The site on ATP synthase subunit delta from Pseudoalteromonas translucida poses a problem of mixed chemistry. Its helices expose aromatic and aliphatic side chains, with acidic, basic and amide groups close by, so a partner has to cover a greasy surface while accommodating its polar neighbours. The binder here is a 68-residue minibinder that meets the site with two helices. All structures and effects below come from a structure prediction model, and real binding may differ.

Target sequence: MSELTTIARPYAKAAFELAVEKGTIESWNEMLFFAGHVASNEKASALLAGMPTATTQAELFIQICAEQLNEQGQNLVKVMAENGRLIALPAVAQLFAKFKAEYDKEIDVDVISATPLVAAQQESLVAALEKRFARKVKLNCSEDAAVVGGLIIKAGDTVIDGSIRGKLNRLATTLQS

Starting binder sequence: SRADRLRVLLIKREILQNVLGILRALEKRLKAEGARSRKQQRENRDWINAFEFDLPKVKRQIAELRAQ

This is the structural model for those sequences.
């Protein structure tokens, strides 16, 4: 892992977590792609090197990017400039794109219910699961009449048993500890 | 100054042109992969469209400053 990648990782991770929370992964990916190319451009770098303060460097960088950066992207540039880290923006863009690629690889989530889930229920559940796991979710629904009241949700090794039977089992376990 | 603003716009035009070149080369490679890369092809085309929308604006701003 390069030193620029190490420097870039906290910024890329913070931006990615915000992008997942706000549903703005694609717009962040585009902004960071462009900002990385601005930071790599020799003419832009030379002009920035002539700026006397982090504030003027950030203002110039944002001026070059113009409409390519929204307010959140501009704030990232300001923070990175303040820390002398604009040189790491290409690495930030690469890490963000990598995080997005991993995010786009769906996780399979099995949902077991006594009755079929309607489309609106499935959409709400997918949204909640994507927020909780910070991953794109593929929902695999099945029916089992033995599931009394609620849902059983299986995502990899994680099981969320919201059935009446599962709630009683968890209560019994809690009382034993 | 006008000269400083022109320098910034010329740099932005160069970066937009370079980025579009990269994305168009990537589009060619993705199309060769066929259906396996269909999602990436759509995303790449969306980015090309966005930057192609912006490039004429920058060119117009350059022309306006040079005409003053």
């Amino acid at each position: 892992m390069s030193e620029l990648t190490t420097i870039a990782r906290p910024y890329a991770k913070a931006a990615f977590e915000l992008a997942v929370e706000k549903g703005t992964i694609e717009s962040w990916n585009e902004m960071l792609f462009f900002a990385g190319h601005v930071a790599s451009n020799e003419k832009a770098s030379a002009l920035l090197a002539g700026m006397p303060t982090a504030t003027t460097q950030a203002e110039l960088f944002i001026q070059i990017c113009a409409e390519q950066l929204n307010e959140q992207g501009q704030n990232l540039v300001k923070v990175m400039a303040e820390n002398g880290r604009l040189i790491a923006l290409p690495a930030v863009a690469q890490l963000f794109a990598k995080f997005k690629a991993e995010y786009d690889k769906e996780i399979d989530v099995d949902v077991i219910s006594a009755t079929p889930l309607v489309a609106a229920q499935q959409e709400s559940l997918v949204a909640a699961l994507e927020k909780r796991f910070a991953r794109k979710v593929k929902l695999n629904c099945s029916e089992d009449a033995a599931v009394v009241g609620g849902l059983i949700i299986k995502a990899g090794d994680t099981v969320i048993d919201g059935s009446i039977r599962g709630k009683l089992n968890r209560l019994a376990t809690t009382l034993q500890s | 100054s006008r000269a400083d603003r022109l320098r910034v716009l010329l740099i932005k035009r160069e970066i937009l042109q370079n980025v579009l070149g990269i994305l168009r080369a990537l589009e060619k490679r993705l199309k060769a992969e066929g259906a396996r890369s269909r999602k990436q092809q759509r995303e790449n085309r969306d980015w090309i469209n966005a930057f192609e929308f912006d490039l004429p604006k920058v060119k117009r701003q350059i022309a306006e400053l040079r005409a003053q």

At the start, the binder's first helix runs past the target's Phe33, Phe34, His37, Leu47 and Ile64. Its second helix shares the two phenylalanines and reaches the target's Glu26, Glu67 and Gln68. Each design is made from, and compared with, the best so far, which I call the working design.

## Position 19

Methionine in place of the binder's Val19 is predicted to be very harmful. The valine, on the first helix, rests against the target's Phe33 and His37; with methionine, the model cannot place the binder reliably. Both side chains are hydrophobic, so the likely trouble is the extra length in a spot suited to a compact residue.

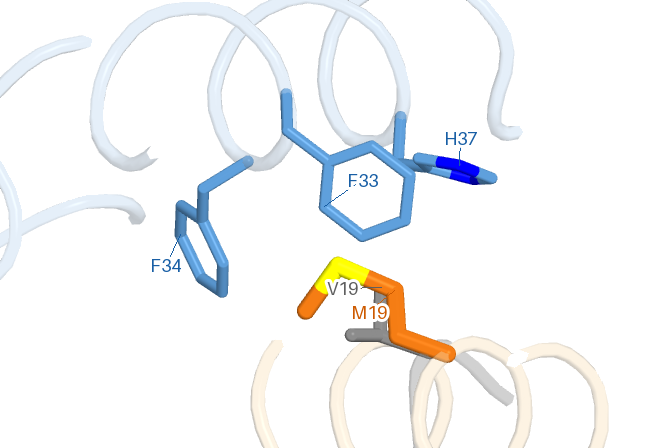
Methionine in place of Val19 near the target's Phe33, Phe34 and His37, with the old side chain gray, the new one orange and target residues blue. Each close-up shows one of several predicted models, with close polar atoms joined by dashes; the description keeps to bonds found in a majority of the models.

## Positions 18, 23 and 47

With leucine in place of the binder's Asn18, valine in place of Leu23 and phenylalanine in place of Trp47, predicted affinity falls. Position 18 still only grazes the target's His37, and position 23 still touches Phe33. The clearest change is on the second helix, where phenylalanine lacks the indole NH and loses tryptophan's hydrogen bond to the target's Glu26, along with its contact with Phe33. That is a plausible cause, though the substitutions are not separated.

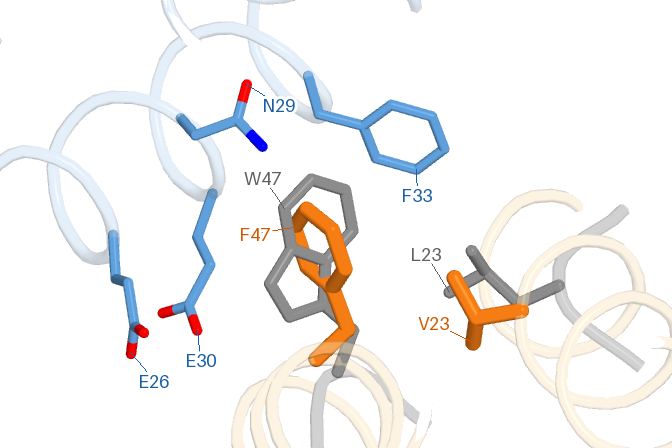
Phenylalanine in place of Trp47 and valine in place of Leu23, with the target's Glu26, Asn29, Glu30 and Phe33.

## Positions 8, 43 and 57

Lysine in place of the binder's Val8, histidine in place of Glu43 and alanine in place of Lys57 are together expected to reduce affinity sharply. No dependable pose remains. Val8 had sat against the target's Gln63 and Ile64, an awkward place for a long charged chain, while Glu43 and Lys57 had formed salt bridges with the target's Lys100 and Glu67. Any of these changes could contribute.

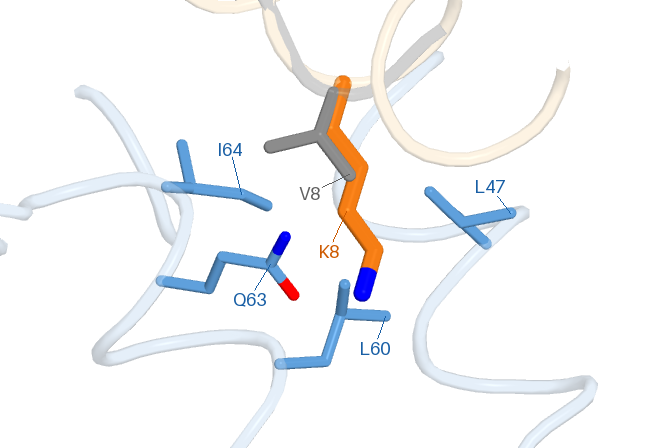
Lysine in place of Val8, overlaid on the earlier pose, with the target's Leu47, Leu60, Gln63 and Ile64.

## Position 47

Predicted binding is reduced by glutamine in place of the binder's Trp47. Tryptophan spans the target's Asn29, Glu30 and Phe33 and hydrogen-bonds to Glu26, whereas glutamine keeps only Glu30. An amide can also donate a hydrogen bond, but it seems a poor replacement for the reach and broad face of the ring.

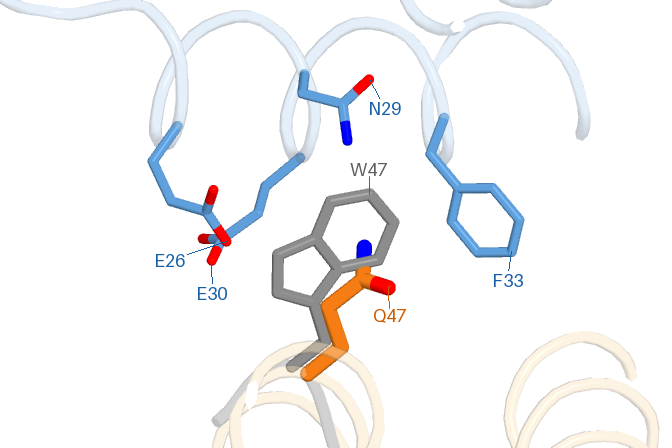
Glutamine in place of Trp47, with the target's Glu26, Asn29, Glu30 and Phe33.

## Positions 22, 51 and 57

This design has leucine in place of the binder's Ile22 and methionine in place of both Phe51 and Lys57, and predicted affinity falls steeply. Position 22 stays marginal. Met51 keeps the target's Phe34 but lets go of Phe33 and Gln68, and the uncharged Met57 cannot pair with Glu67. Packing also thins along the binder's first helix, suggesting that the disturbance spreads.

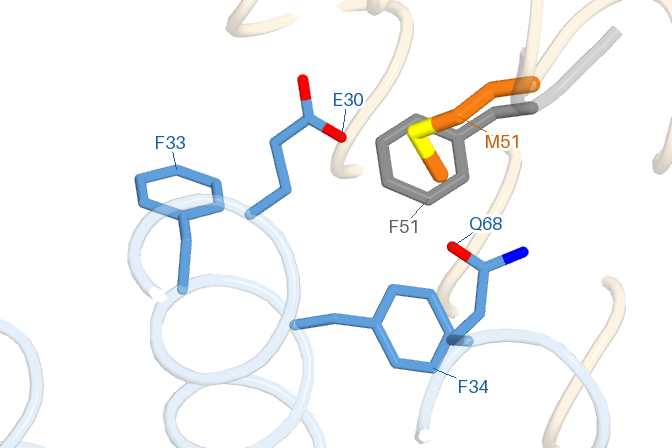
Methionine in place of Phe51, with the target's Glu30, Phe33, Phe34 and Gln68.

## Position 39

Leucine in place of the binder's Lys39 is predicted to be harmless, with no evident benefit. The lysine's salt bridge to the target's Asp104 disappears, and leucine finds no lasting partner. Exposed ion pairs compete with water, which may be why this one counts for so little. The working design keeps lysine.

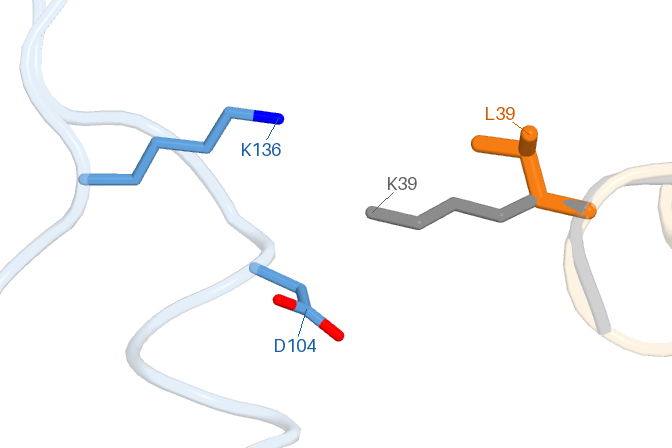
Leucine in place of Lys39, with the target's Asp104 and Lys136.

## Position 15

Glutamine in place of the binder's Ile15 is expected to reduce affinity greatly. Isoleucine nestles among the target's Phe34, His37, Val38 and Asn41, and with glutamine the model finds no convincing complex. Burying an amide in this largely nonpolar patch probably costs hydration that nothing repays.

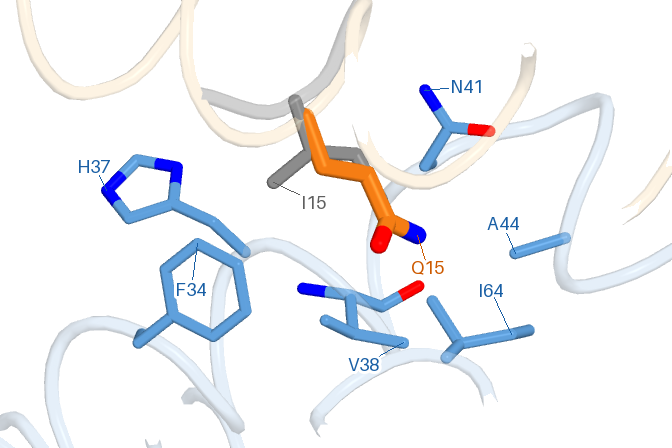
Glutamine in place of Ile15, overlaid on the earlier pose, with the target's Phe34, His37, Val38, Asn41, Ala44 and Ile64.

## Position 51

On its own, methionine in place of the binder's Phe51 is predicted to be harmful. Again it keeps the target's Phe34 and loses Phe33 and Gln68, while the first helix trades some contacts for others. The drop is smaller than when positions 22 and 57 change too, so methionine here probably explains only part of that result.

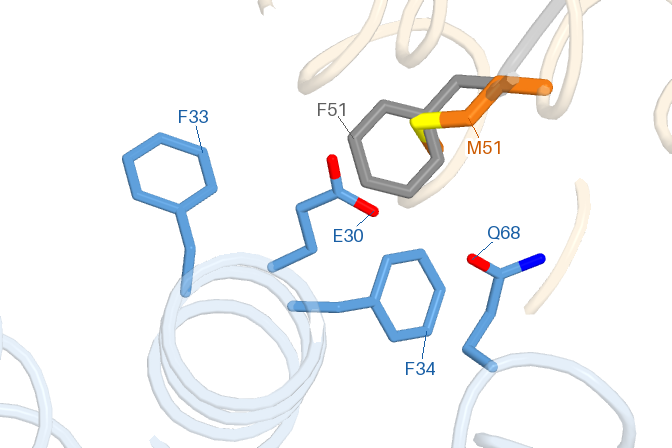
Methionine alone in place of Phe51, with the target's Glu30, Phe33, Phe34 and Gln68.

## Positions 4, 15 and 51

With leucine in place of the binder's Asp4, valine in place of Ile15 and leucine in place of Phe51, predicted binding is improved. Aspartate had no stable partner, whereas Leu4 reaches the target's Leu47 and Leu60. Val15 keeps isoleucine's neighbours, and the binder's Ile11 gains the target's Leu47 and Ile64. Against that, Leu51 only brushes the target's Gln68, and the binder's Trp47 loses its hydrogen bond.

Extended hydrophobic packing along the first helix may outweigh those losses, but no single substitution can be credited. All three enter the working design.

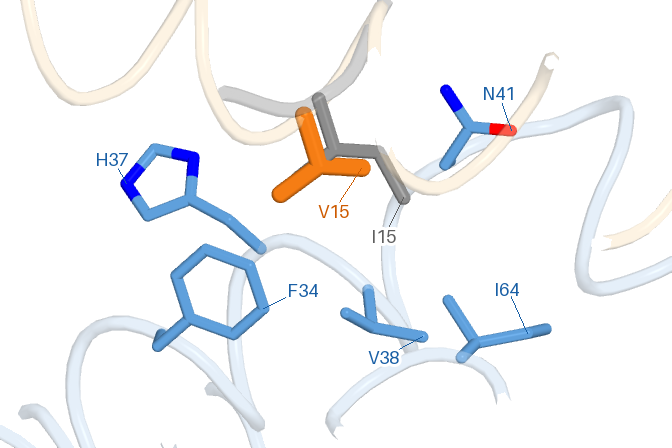
Valine in place of Ile15, with the target's Phe34, His37, Val38, Asn41 and Ile64.

## Position 54

Glutamine in place of the binder's Asp54 is predicted to be strongly harmful. The aspartate, on the second helix, lies uncomfortably near the target's Glu67 but hydrogen-bonds to Gln68. Glutamine makes no persistent contact, and the binder adopts a different pose. Perhaps that hydrogen bond helps hold this design in register.

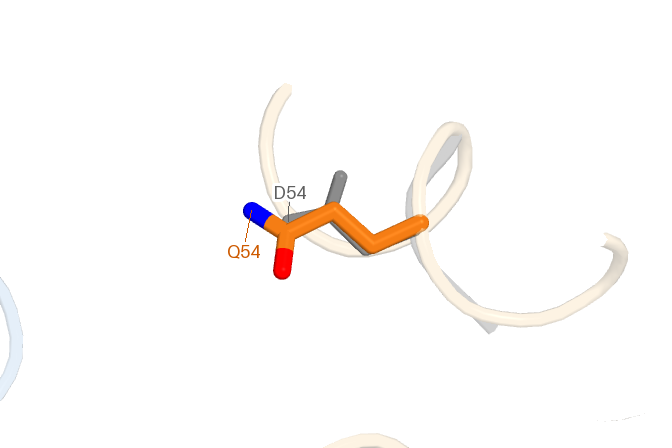
Glutamine in place of Asp54, with the old binder overlaid on the new pose and no target residue near enough to draw.

## Positions 15, 39 and 47

Predicted affinity falls a long way with isoleucine in place of the binder's Val15, glutamine in place of Lys39 and lysine in place of Trp47. Ile15 misses the target's His37, Gln39 has no partner, and Lys47 touches Glu30 but loses Phe33. Isoleucine served in the starting design and Lys39 was dispensable there, so I suspect the loss of the tryptophan, without being able to isolate it.

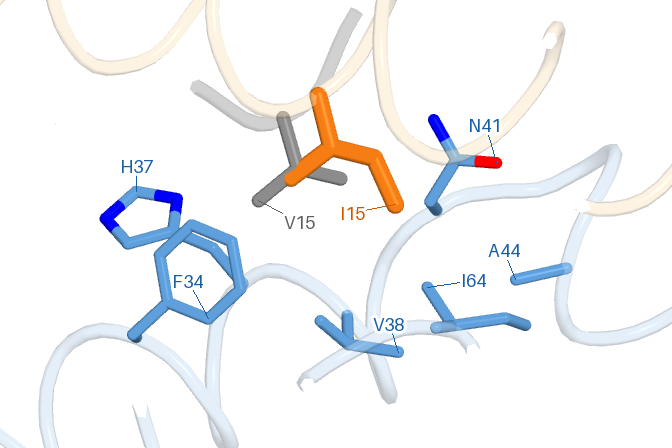
Isoleucine in place of Val15, with the target's Phe34, His37, Val38, Asn41, Ala44 and Ile64.

## Position 4

Valine in place of the binder's Leu4 is expected to reduce affinity severely. Leucine reaches the target's Leu47 and Leu60; with valine, the binder's placement becomes uncertain. Valine is shorter and less favourable in a helix, and either could matter. Still, the starting design docks with no steady contact here, so lost packing alone hardly explains so large an effect.

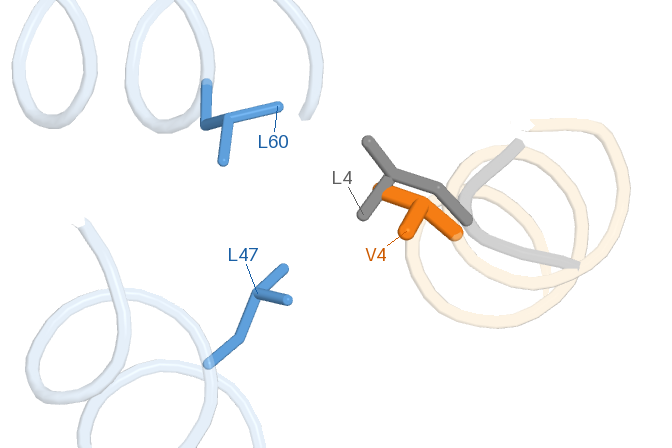
Valine in place of Leu4, overlaid on the earlier pose, with the target's Leu47 and Leu60.

## Position 11

With tryptophan in place of the binder's Ile11, predicted binding is greatly reduced. Isoleucine fits between the target's Lys43, Ala44, Leu47 and Ile64, and the tryptophan design has no trustworthy pose. The indole is presumably too bulky for so enclosed a position.

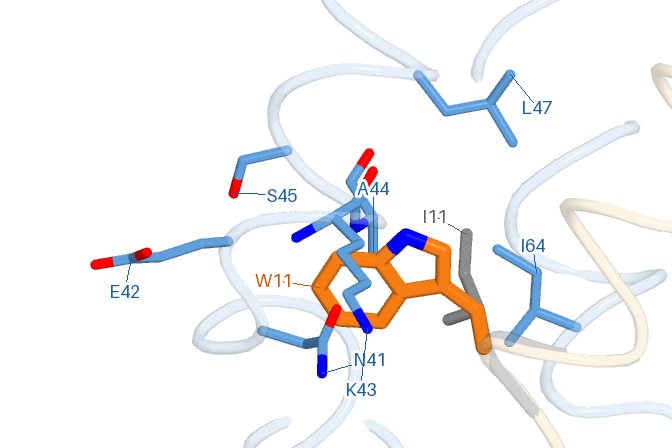
Tryptophan in place of Ile11, overlaid on the earlier pose, with the target's Asn41, Glu42, Lys43, Ala44, Ser45, Leu47 and Ile64.

## Positions 12 and 43

Predicted affinity rises with arginine in place of both Lys12 and Glu43 of the binder. Arg12 gives up lysine's salt bridge to the target's Glu67, but its guanidinium hydrogen-bonds to the backbone of Gln63 and Ile64, near the end of a target helix. Arg43 turns a repulsion from the target's Glu26 into a salt bridge, although it lies near the like-charged Lys100. Either could account for the gain, and both join the working design.

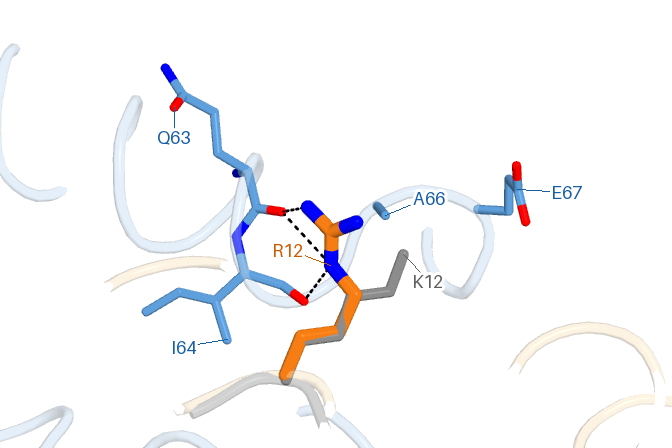
Arginine in place of Lys12, with the target's Gln63, Ile64, Ala66 and Glu67.

## Positions 11 and 15

Leucine in place of the binder's Ile11, combined with asparagine in place of Val15, is predicted to be harmful. Leu11 loses the target's Leu47, Asn15 loses His37 and Asn41, and the binder's Arg12 between them drops its backbone bond to Ile64. Altered branching and added polarity may each loosen this stretch.

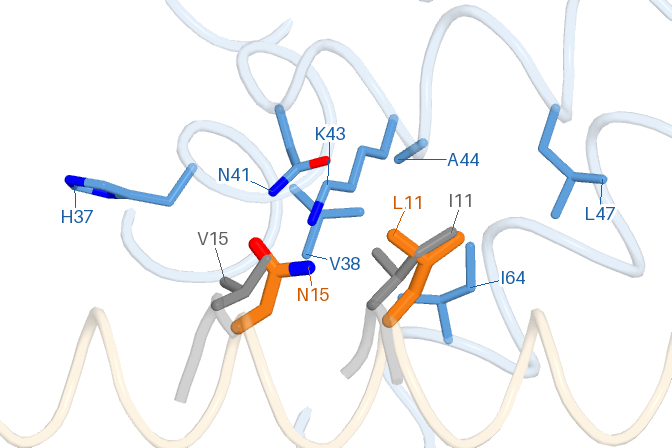
Leucine in place of Ile11 and asparagine in place of Val15, with the target's His37, Val38, Asn41, Lys43, Ala44, Leu47 and Ile64.

## Position 54 again

Glutamine in place of the binder's Asp54, now alongside the two arginines, is expected to enhance affinity. The neutral amide lies against the target's Glu67 without charge repulsion. Aspartate's hydrogen bond to the target's Gln68 goes, but the binder's Arg12 now bonds to Gln68 and exchanges the backbone of Gln63 for that of Cys65. The binder's Lys57 loses its salt bridge, and Leu4 its contact with the target's Leu47.

The same substitution fared badly before the arginines arrived, so I infer that Arg12 takes over the anchoring role of the aspartate. Gln54 stays in the working design.

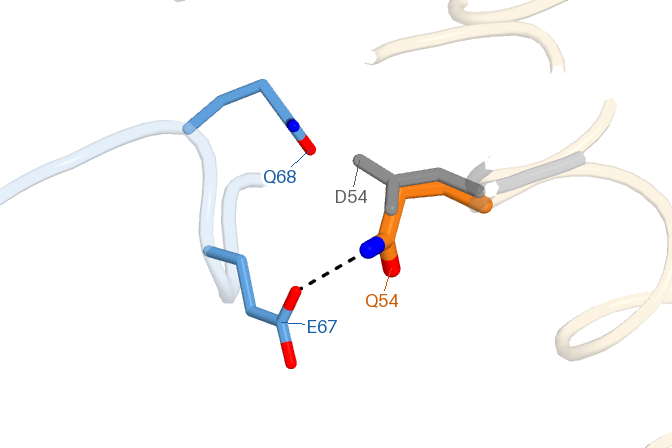
Glutamine in place of Asp54, with the target's Glu67 and Gln68.

## Position 14

Lysine in place of the binder's Glu14 makes predicted affinity fall sharply. Glutamate lies along the target's Lys43 and forms a salt bridge with it; after the reversal, the model settles on no reliable pose. Two facing positive charges beside the hydrophobic patch are the likely reason.

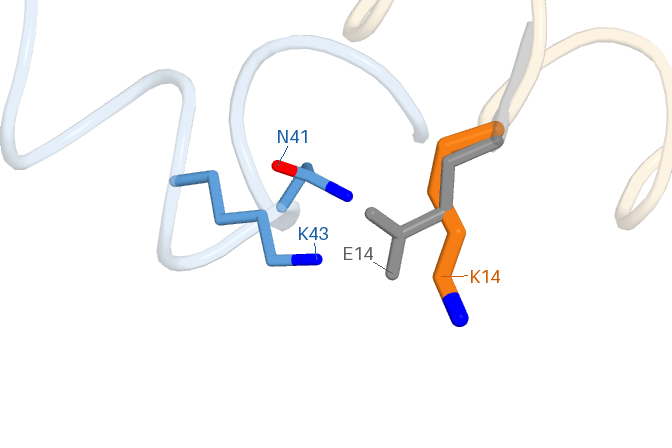
Lysine in place of Glu14, overlaid on the earlier pose, with the target's Asn41 and Lys43.

## What the predictions favor

The best design carries Leu4, Arg12, Val15, Arg43, Leu51 and Gln54. Its interface is modelled with confidence, and its predicted binding is much improved over the start.

Final binder sequence: SRALRLRVLLIRREVLQNVLGILRALEKRLKAEGARSRKQQRRNRDWINALEFQLPKVKRQIAELRAQ

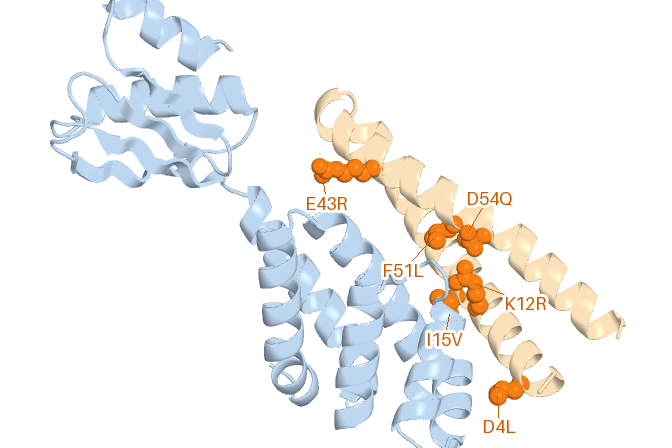
The final complex, with the target pale blue, the binder pale orange and side chains that differ from the start as orange spheres.

The predictions favor a first helix bearing closely fitted aliphatic side chains. The binder's Leu4 and Val8 cover the target's Leu60 and Ile64, Ile11 sits by Ala44 and Leu47, and Val15 and Val19 meet the patch around Phe34 and His37. On the second helix, the binder's Trp47 supplies a broad ring against the target's Glu30 and Phe33. Position 51 can do without a ring, at least as leucine accompanied by Leu4 and Val15.

Around this core, the predictions favor matched polar groups: an acid at binder position 14 for the target's Lys43, arginine at 43 for Glu26, and arginine at 12 for the backbone near Ile64 and for Gln68. Neutral glutamine at 54 is favored only with those arginines present, while position 39 appears to matter little. The things to avoid are extra bulk at binder positions 11 and 19, an amide at 15, shortening Leu4 to valine, losing the tryptophan at 47, methionine at 51 and a positive charge at 14.